Scientist: The target is a PIN domain-containing protein: MKRVLIDLNIIIDMLNKRMDHESALVIYDLCSRRIIKGYIAAHEITTLSYFLEKDKATINKRNRIINNLLDNLSVLSPNETILRKSLDSDINDYEDAVIDELATKEELDFIITRNYKDFSKSKNQIYTAREAIEILK

The starting minibinder is: SLTPAEKKAKDEEIARLAAQFHKALSDGDKDEMRRILPLVEALAPLASEEYGRMASIVRLLALVRIMD

Predicted complex (target, then binder):
Amino acid sequence: MKRVLIDLNIIIDMLNKRMDHESALVIYDLCSRRIIKGYIAAHEITTLSYFLEKDKATINKRNRIINNLLDNLSVLSPNETILRKSLDSDINDYEDAVIDELATKEELDFIITRNYKDFSKSKNQIYTAREAIEILK
Amino acid sequence: SLTPAEKKAKDEEIARLAAQFHKALSDGDKDEMRRILPLVEALAPLASEEYGRMASIVRLLALVRIMD
Repeated sequence: MKRVLIDLNIIIDMLNKRMDHESALVIYDLCSRRIIKGYIAAHEITTLSYFLEKDKATINKRNRIINNLLDNLSVLSPNETILRKSLDSDINDYEDAVIDELATKEELDFIITRNYKDFSKSKNQIYTAREAIEILK
Repeated sequence: SLTPAEKKAKDEEIARLAAQFHKALSDGDKDEMRRILPLVEALAPLASEEYGRMASIVRLLALVRIMD
């Protein structure tokens, strides 16, 4: 069973029917059916909450979306050690650096993201959703 | 409880309905999505654990695409 980190933009693609939402749906379905073990960082969930509120989702709708994610994905939470180590990352965006450190610490197989550039300096293997589907065949 | 053959039939039916839901989503056919959702939800507890979890993604998509 592959153990993978799901970047927030994959969730957003699935929820908003963006260009490659079909690949994001396949990945999420594999997680929900326990064919792969999907992980998400705690701060990605709080960032999602912010976007849902900005898009005027009701509290009930927001909570149901987040509960669905929590039912299907395992949460990784940074501690002080992870946060300090992430400051030395070659990844410029601090939130992405923390995601990268969490994936490394948990010994995940790869990170799935829409934009490879966000993780170009990552210590982990990076795939788009479409590439990940090919690997998981 | 259901026999293995009966569970397999439920698994096949929920998988077929989930595929129809995804096609309806792609087509923008909200009426078809509304028709399928309760059928998938009724089948989920009768299916195997793996296939019953397909209801979770269908429920999520219904929530974000067709519920106000």

All structures and binding changes here are computational predictions, not observations.

Would the L25M, V64E variant be a stronger or a weaker candidate for binding?

Colleague: Much weaker, it seems, so the starting design remains the parent. Binder L25, in helix 1, hydrogen-bonds through its backbone to target K17, while V64, in helix 3, rests against target L15 and I65. The variant has no reliable placement. A charge probably suits that hydrophobic patch poorly, though either mutation could be responsible.

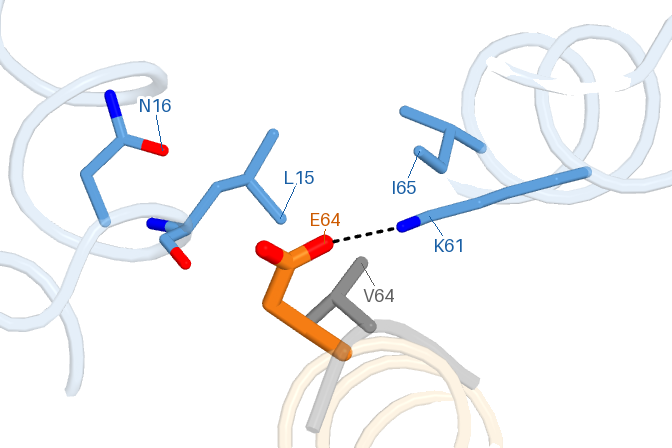
V64E beside target L15, N16, K61 and I65, with the old side chain gray, the new one orange and target residues blue. Each close-up shows one of several predicted models, with close polar atoms joined by dashes; the description keeps to bonds found in a majority of the models.

Scientist: Tighter or looser binding after L60D and L63A?

Colleague: Far looser, by prediction. In helix 3, L60 nestles among target M14, L15, Y28, I65 and N68, and L63 meets target K61, R64 and I65. No convincing complex forms, plausibly because aspartate is costly to bury and alanine covers less surface.

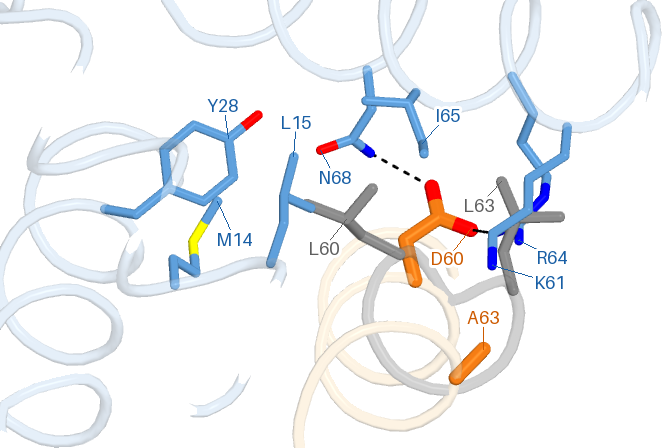
L60D and L63A amid target M14, L15, Y28, K61, R64, I65 and N68.

Scientist: True or false: R65H makes this a weaker binder.

Colleague: False, it is predicted to be stronger, and becomes the parent. This helix 3 arginine hydrogen-bonds to the backbone of target M14 and L15 and touches N16 and K17. Histidine keeps the L15 bond and N16 contact, while binder S26 gains a backbone bond to target K17. The compact ring may fit better, but contacts elsewhere both come and go.

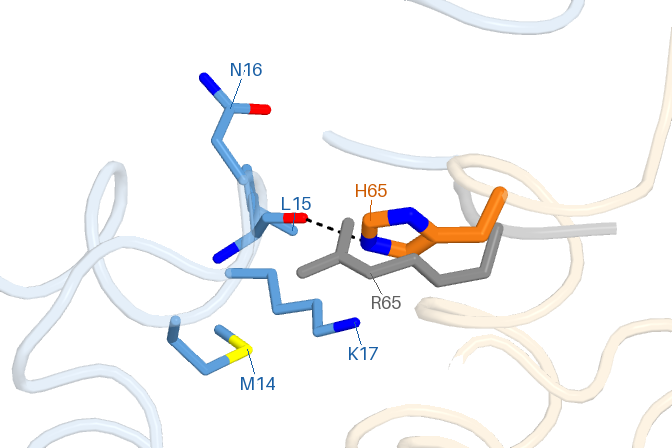
R65H beside target M14, L15, N16 and K17.

Scientist: Which direction does binding move with L63T?

Colleague: Nowhere much; the prediction stays about flat, and the parent stands. Leucine touches target K61 and R64, threonine only R64. A smaller, more polar side chain seems tolerable here.

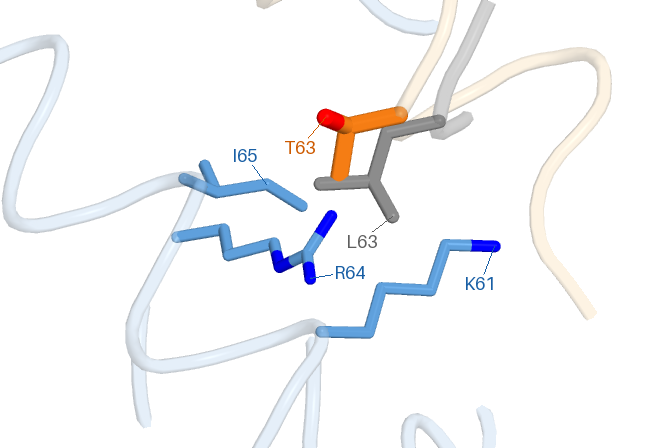
L63T near target K61, R64 and I65.

Scientist: Classify binding after L60V and L61E as increased, decreased or unchanged.

Colleague: Greatly decreased in the prediction, with no dependable pose. The parent's L60 contacts target L15, I65 and N68, and its L61 contacts target M14 and L25. Shortening one leucine and replacing its neighbor with a charge likely spoils this hydrophobic packing.

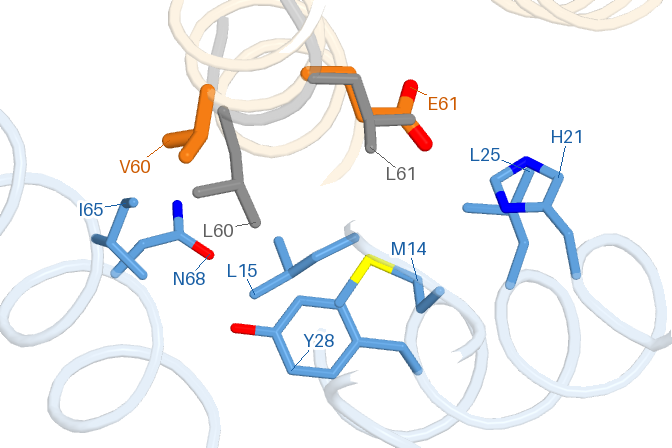
L60V and L61E, laid onto the parent's pose, near target M14, L15, L25, I65 and N68.

Scientist: Is the R53H variant worse at binding than the parent?

Colleague: Yes, it is predicted to be far worse. R53, in helix 3, bonds to the backbone of target S32 and lies against R34 despite their like charges. With histidine the binding arrangement becomes uncertain; perhaps the ring fits poorly where a flexible chain lay.

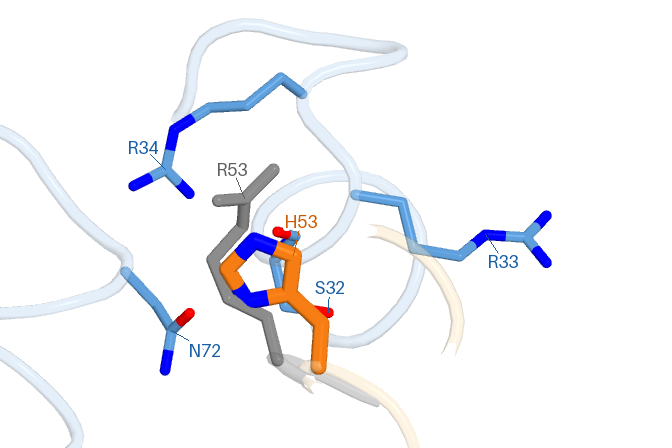
R53H beside target S32, R33, R34 and N72.

Scientist: Would L25V with L43V make a stronger or a weaker candidate?

Colleague: Stronger, the predictions say, and both mutations carry forward. Binder V25 keeps the backbone bond to target K17 and now packs against it too. Position 43, in helix 2, has no lasting target contact before or after. Binder S56 and L60 also regain contacts with target N72 and Y28, respectively. The added packing may help, but neither valine is tested alone.

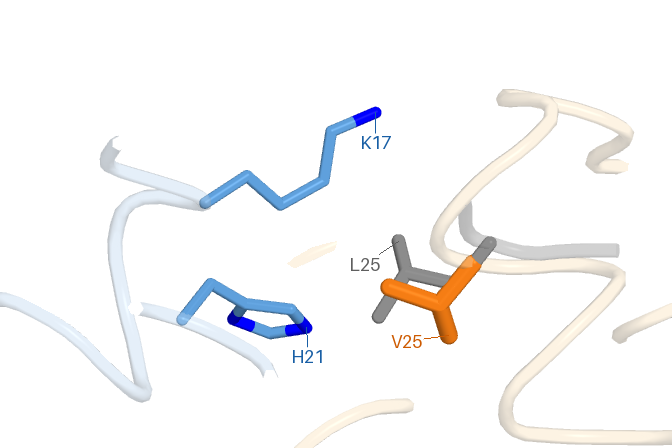
L25V near target K17 and H21.

Scientist: Tighter or looser after E50D?

Colleague: Much looser, as modelled. E50, in helix 3, forms a salt bridge with target R33 and leans on R33 and I35. Aspartate has the same charge but only grazes R33, suggesting that reach matters.

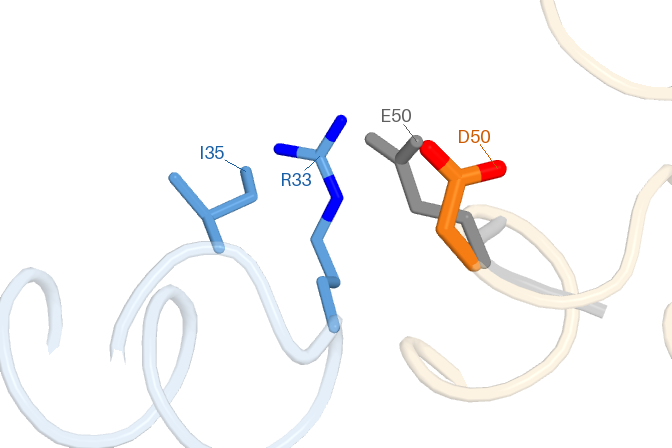
E50D beside target R33 and I35.

Scientist: True or false: R53Q with D68T weakens binding.

Colleague: True, predicted binding falls sharply. The parent's R53 lies along target S32, R33 and R34, while its terminal D68 only brushes target T58 and K61. The variant cannot be placed with confidence. Losing arginine's packing is the likelier cause, though the pair cannot prove it.

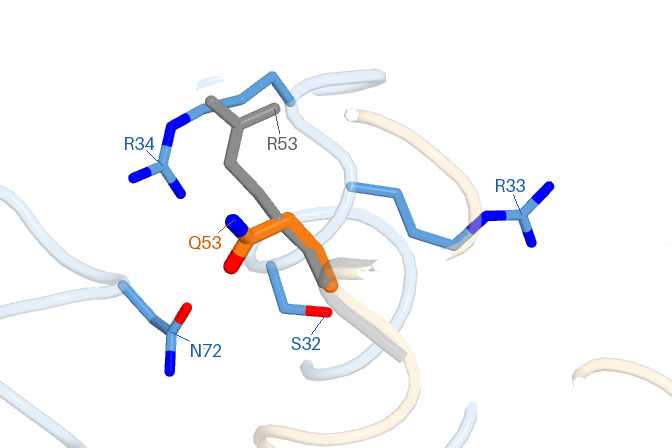
R53Q near target S32, R33, R34 and N72.

Scientist: Which way does binding move with I14M and S56G?

Colleague: Steeply downward, by prediction. Position 14, in helix 1, makes no steady target contact either way. S56, in helix 3, hydrogen-bonds to target N68 and N72; glycine retains just the backbone bond to N68. Losing the hydroxyl and loosening the helix could explain this, although I14M might also disturb the fold.

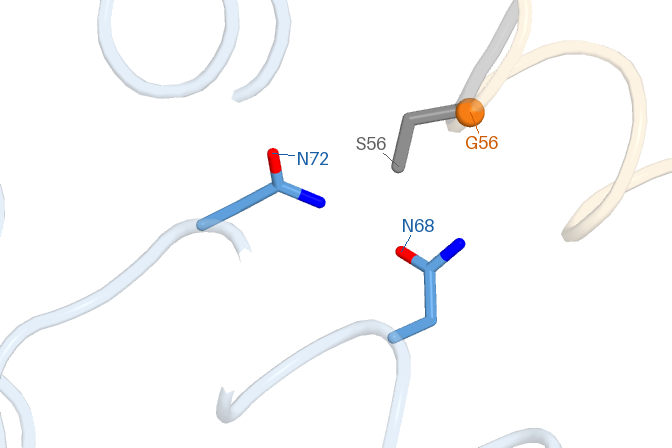
S56G beside target N68 and N72.

Scientist: Is binding increased, decreased or unchanged with L60W and V64D?

Colleague: Computed binding is heavily decreased, and no credible pose remains. Binder L60 fills the patch around target M14, L15, Y28 and I65, and binder V64 touches target L15. Tryptophan may be too bulky for that surface, and aspartate too polar.

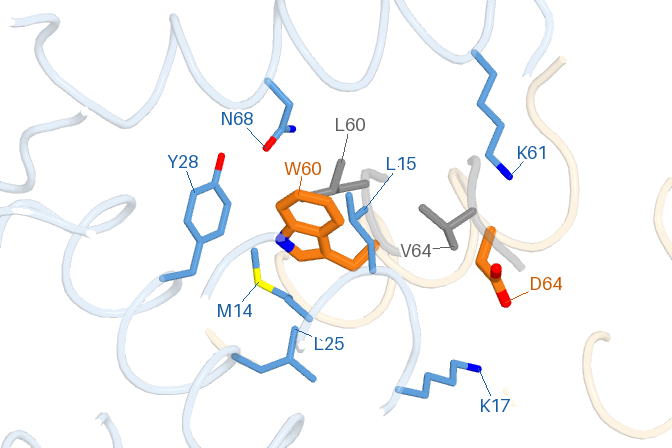
L60W and V64D among target M14, L15, Y28, K61 and N68.

Scientist: Does the E50H variant bind worse than the parent?

Colleague: Yes, far worse in the model. Histidine bonds to the backbone of target R33, but gives up the salt bridge and the packing against R33 and I35. That hydrogen bond appears a poor substitute.

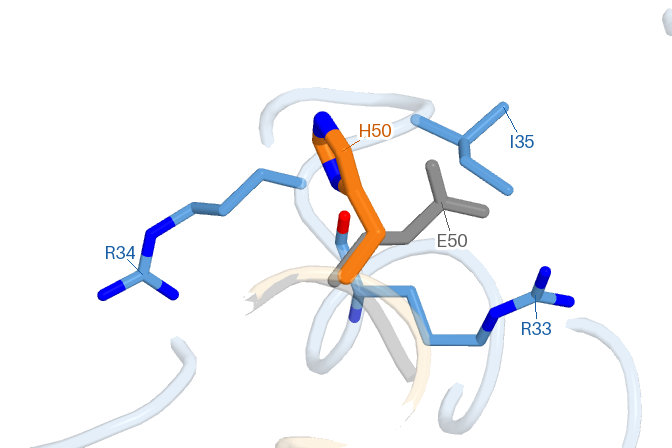
E50H near target R33, R34 and I35.

Scientist: Would L63I with D68N be a stronger or a weaker candidate?

Colleague: Neither; predicted binding is about equivalent, so the parent stays. Isoleucine keeps leucine's contacts with target R64 and I65 but loses a backbone bond to K61. Binder residue 68 still skims target T58 and K61. Binder M67 gains packing against target N60, K61 and R64, without evident net benefit.

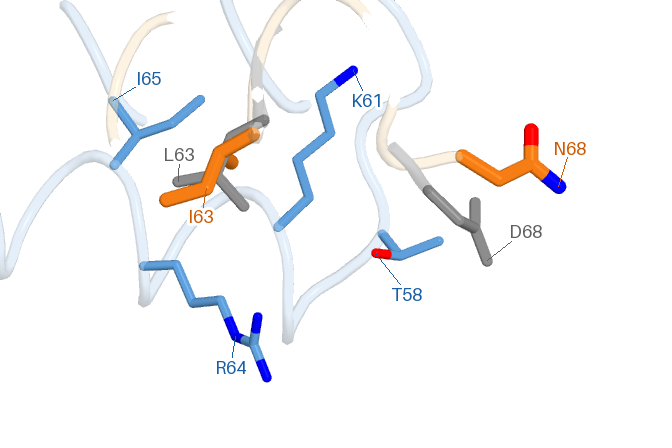
L63I and D68N beside target T58, K61, R64 and I65.

Scientist: Tighter or looser after R53A and L63S?

Colleague: Looser, by prediction. Of arginine's contacts with target S32, R33 and R34, alanine keeps only R33. Serine hardly reaches target K61, R64 and I65, which leucine engaged. Both probably sacrifice useful packing, despite new contacts between the binder's tail and target R64.

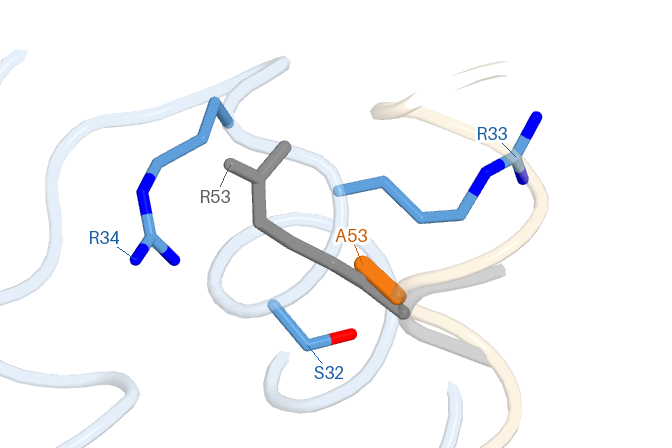
R53A beside target S32, R33 and R34.

Scientist: True or false: E50M with R53P makes a weaker binder.

Colleague: True, it is expected to be weaker. Methionine makes a backbone bond to target R33 in place of glutamate's salt bridge and packing. Proline keeps contact with target S32 and R33 but loses R34. The missing charge pair may contribute, though the contacts don't explain why this costs less than E50D.

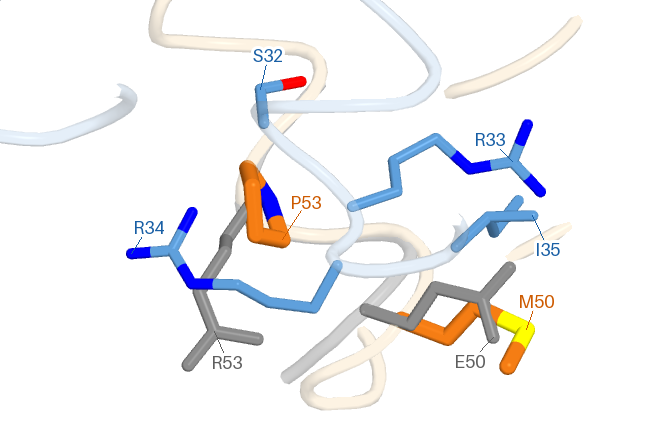
E50M and R53P near target S32, R33, R34 and I35.

Scientist: Which direction does binding take with E50K and D68F?

Colleague: Far downward in the prediction, leaving no trustworthy pose. Lysine puts a positive charge where glutamate paired with target R33, so repulsion is plausible. Binder D68 scarcely meets the target, but phenylalanine there could contribute too.

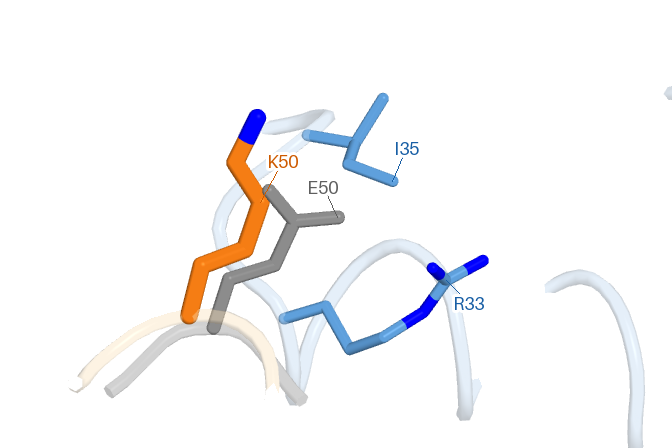
E50K beside target R33 and I35.

Scientist: How would you classify binding after I57P and L63T?

Colleague: Greatly increased, as computed, and this becomes the parent. In helix 3, I57 contacts target M14, L25, Y28 and D29; proline sits against Y28, D29 and S32. Binder T63 retains packing with target R64 and I65 but loses the backbone bond to K61. Elsewhere, binder S26 bonds to target H21, binder R53 bonds to target S32, and binder L61 reaches target M14. Since L63T alone was neutral in an earlier parent, proline probably drives the gain. It often disrupts helices, but here its compact ring may seat the helix better.

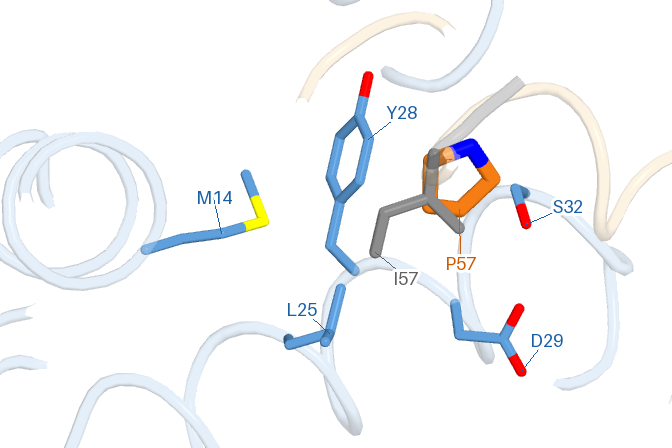
I57P among target M14, L25, Y28, D29 and S32.

Scientist: Is the Y51G, P57I variant worse at binding than the parent?

Colleague: Yes, it is predicted to be much worse. Restoring isoleucine trades contact with target S32 for target L25, and glycine, also in helix 3, removes tyrosine's faint touch on target R33. Binder E50 loses its salt bridge, and binder S26 its bond to target H21. This fits a benefit from proline, though glycine may also destabilize the helix.

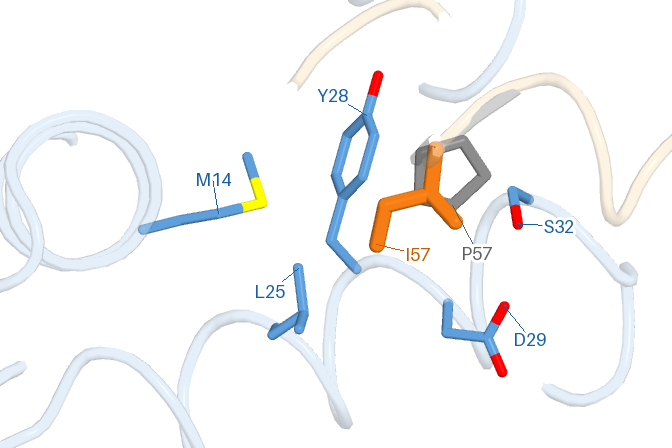
P57I among target M14, L25, Y28, D29 and S32.

Scientist: Which design comes out best overall?

Colleague: The one carrying L25V, L43V, I57P, L63T and R65H, predicted to bind far better than the start: SLTPAEKKAKDEEIARLAAQFHKAVSDGDKDEMRRILPLVEAVAPLASEEYGRMASPVRLLATVHIMD

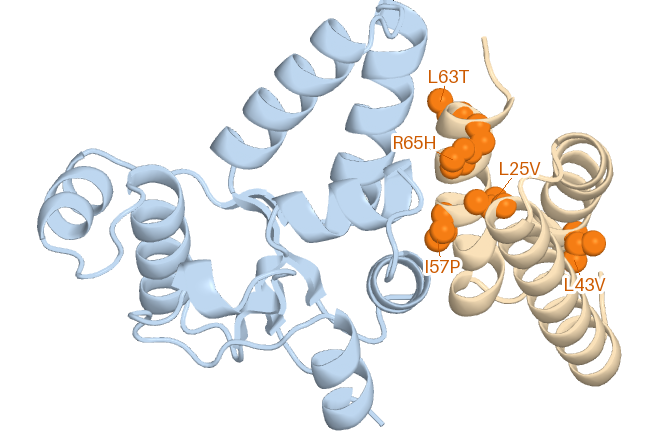
The final complex, with the target pale blue, the binder pale orange and side chains that differ from the start as orange spheres.

Scientist: What does this target want from a binder?

Colleague: The predictions favor an interface carried by helix 3, with hydrophobic L60, L61 and V64 covering target M14, L15, L25, Y28 and I65. Around them, they favor glutamate at 50 to reach target R33, arginine at 53 along target S32 to R34, serine at 56 for target N68 and N72, and probably proline at 57 against target Y28, D29 and S32. Histidine at 65 suits the backbone of target L15, and valine at 25, tested only alongside V43, meets target K17.

Binder position 63 is more forgiving, accepting leucine, isoleucine or threonine. The predictions disfavor shortening E50 or removing its negative charge, and replacing R53. From paired mutations, they also argue against glycine at 51 or 56, resizing L60, and putting acidic side chains at 60, 61 or 64.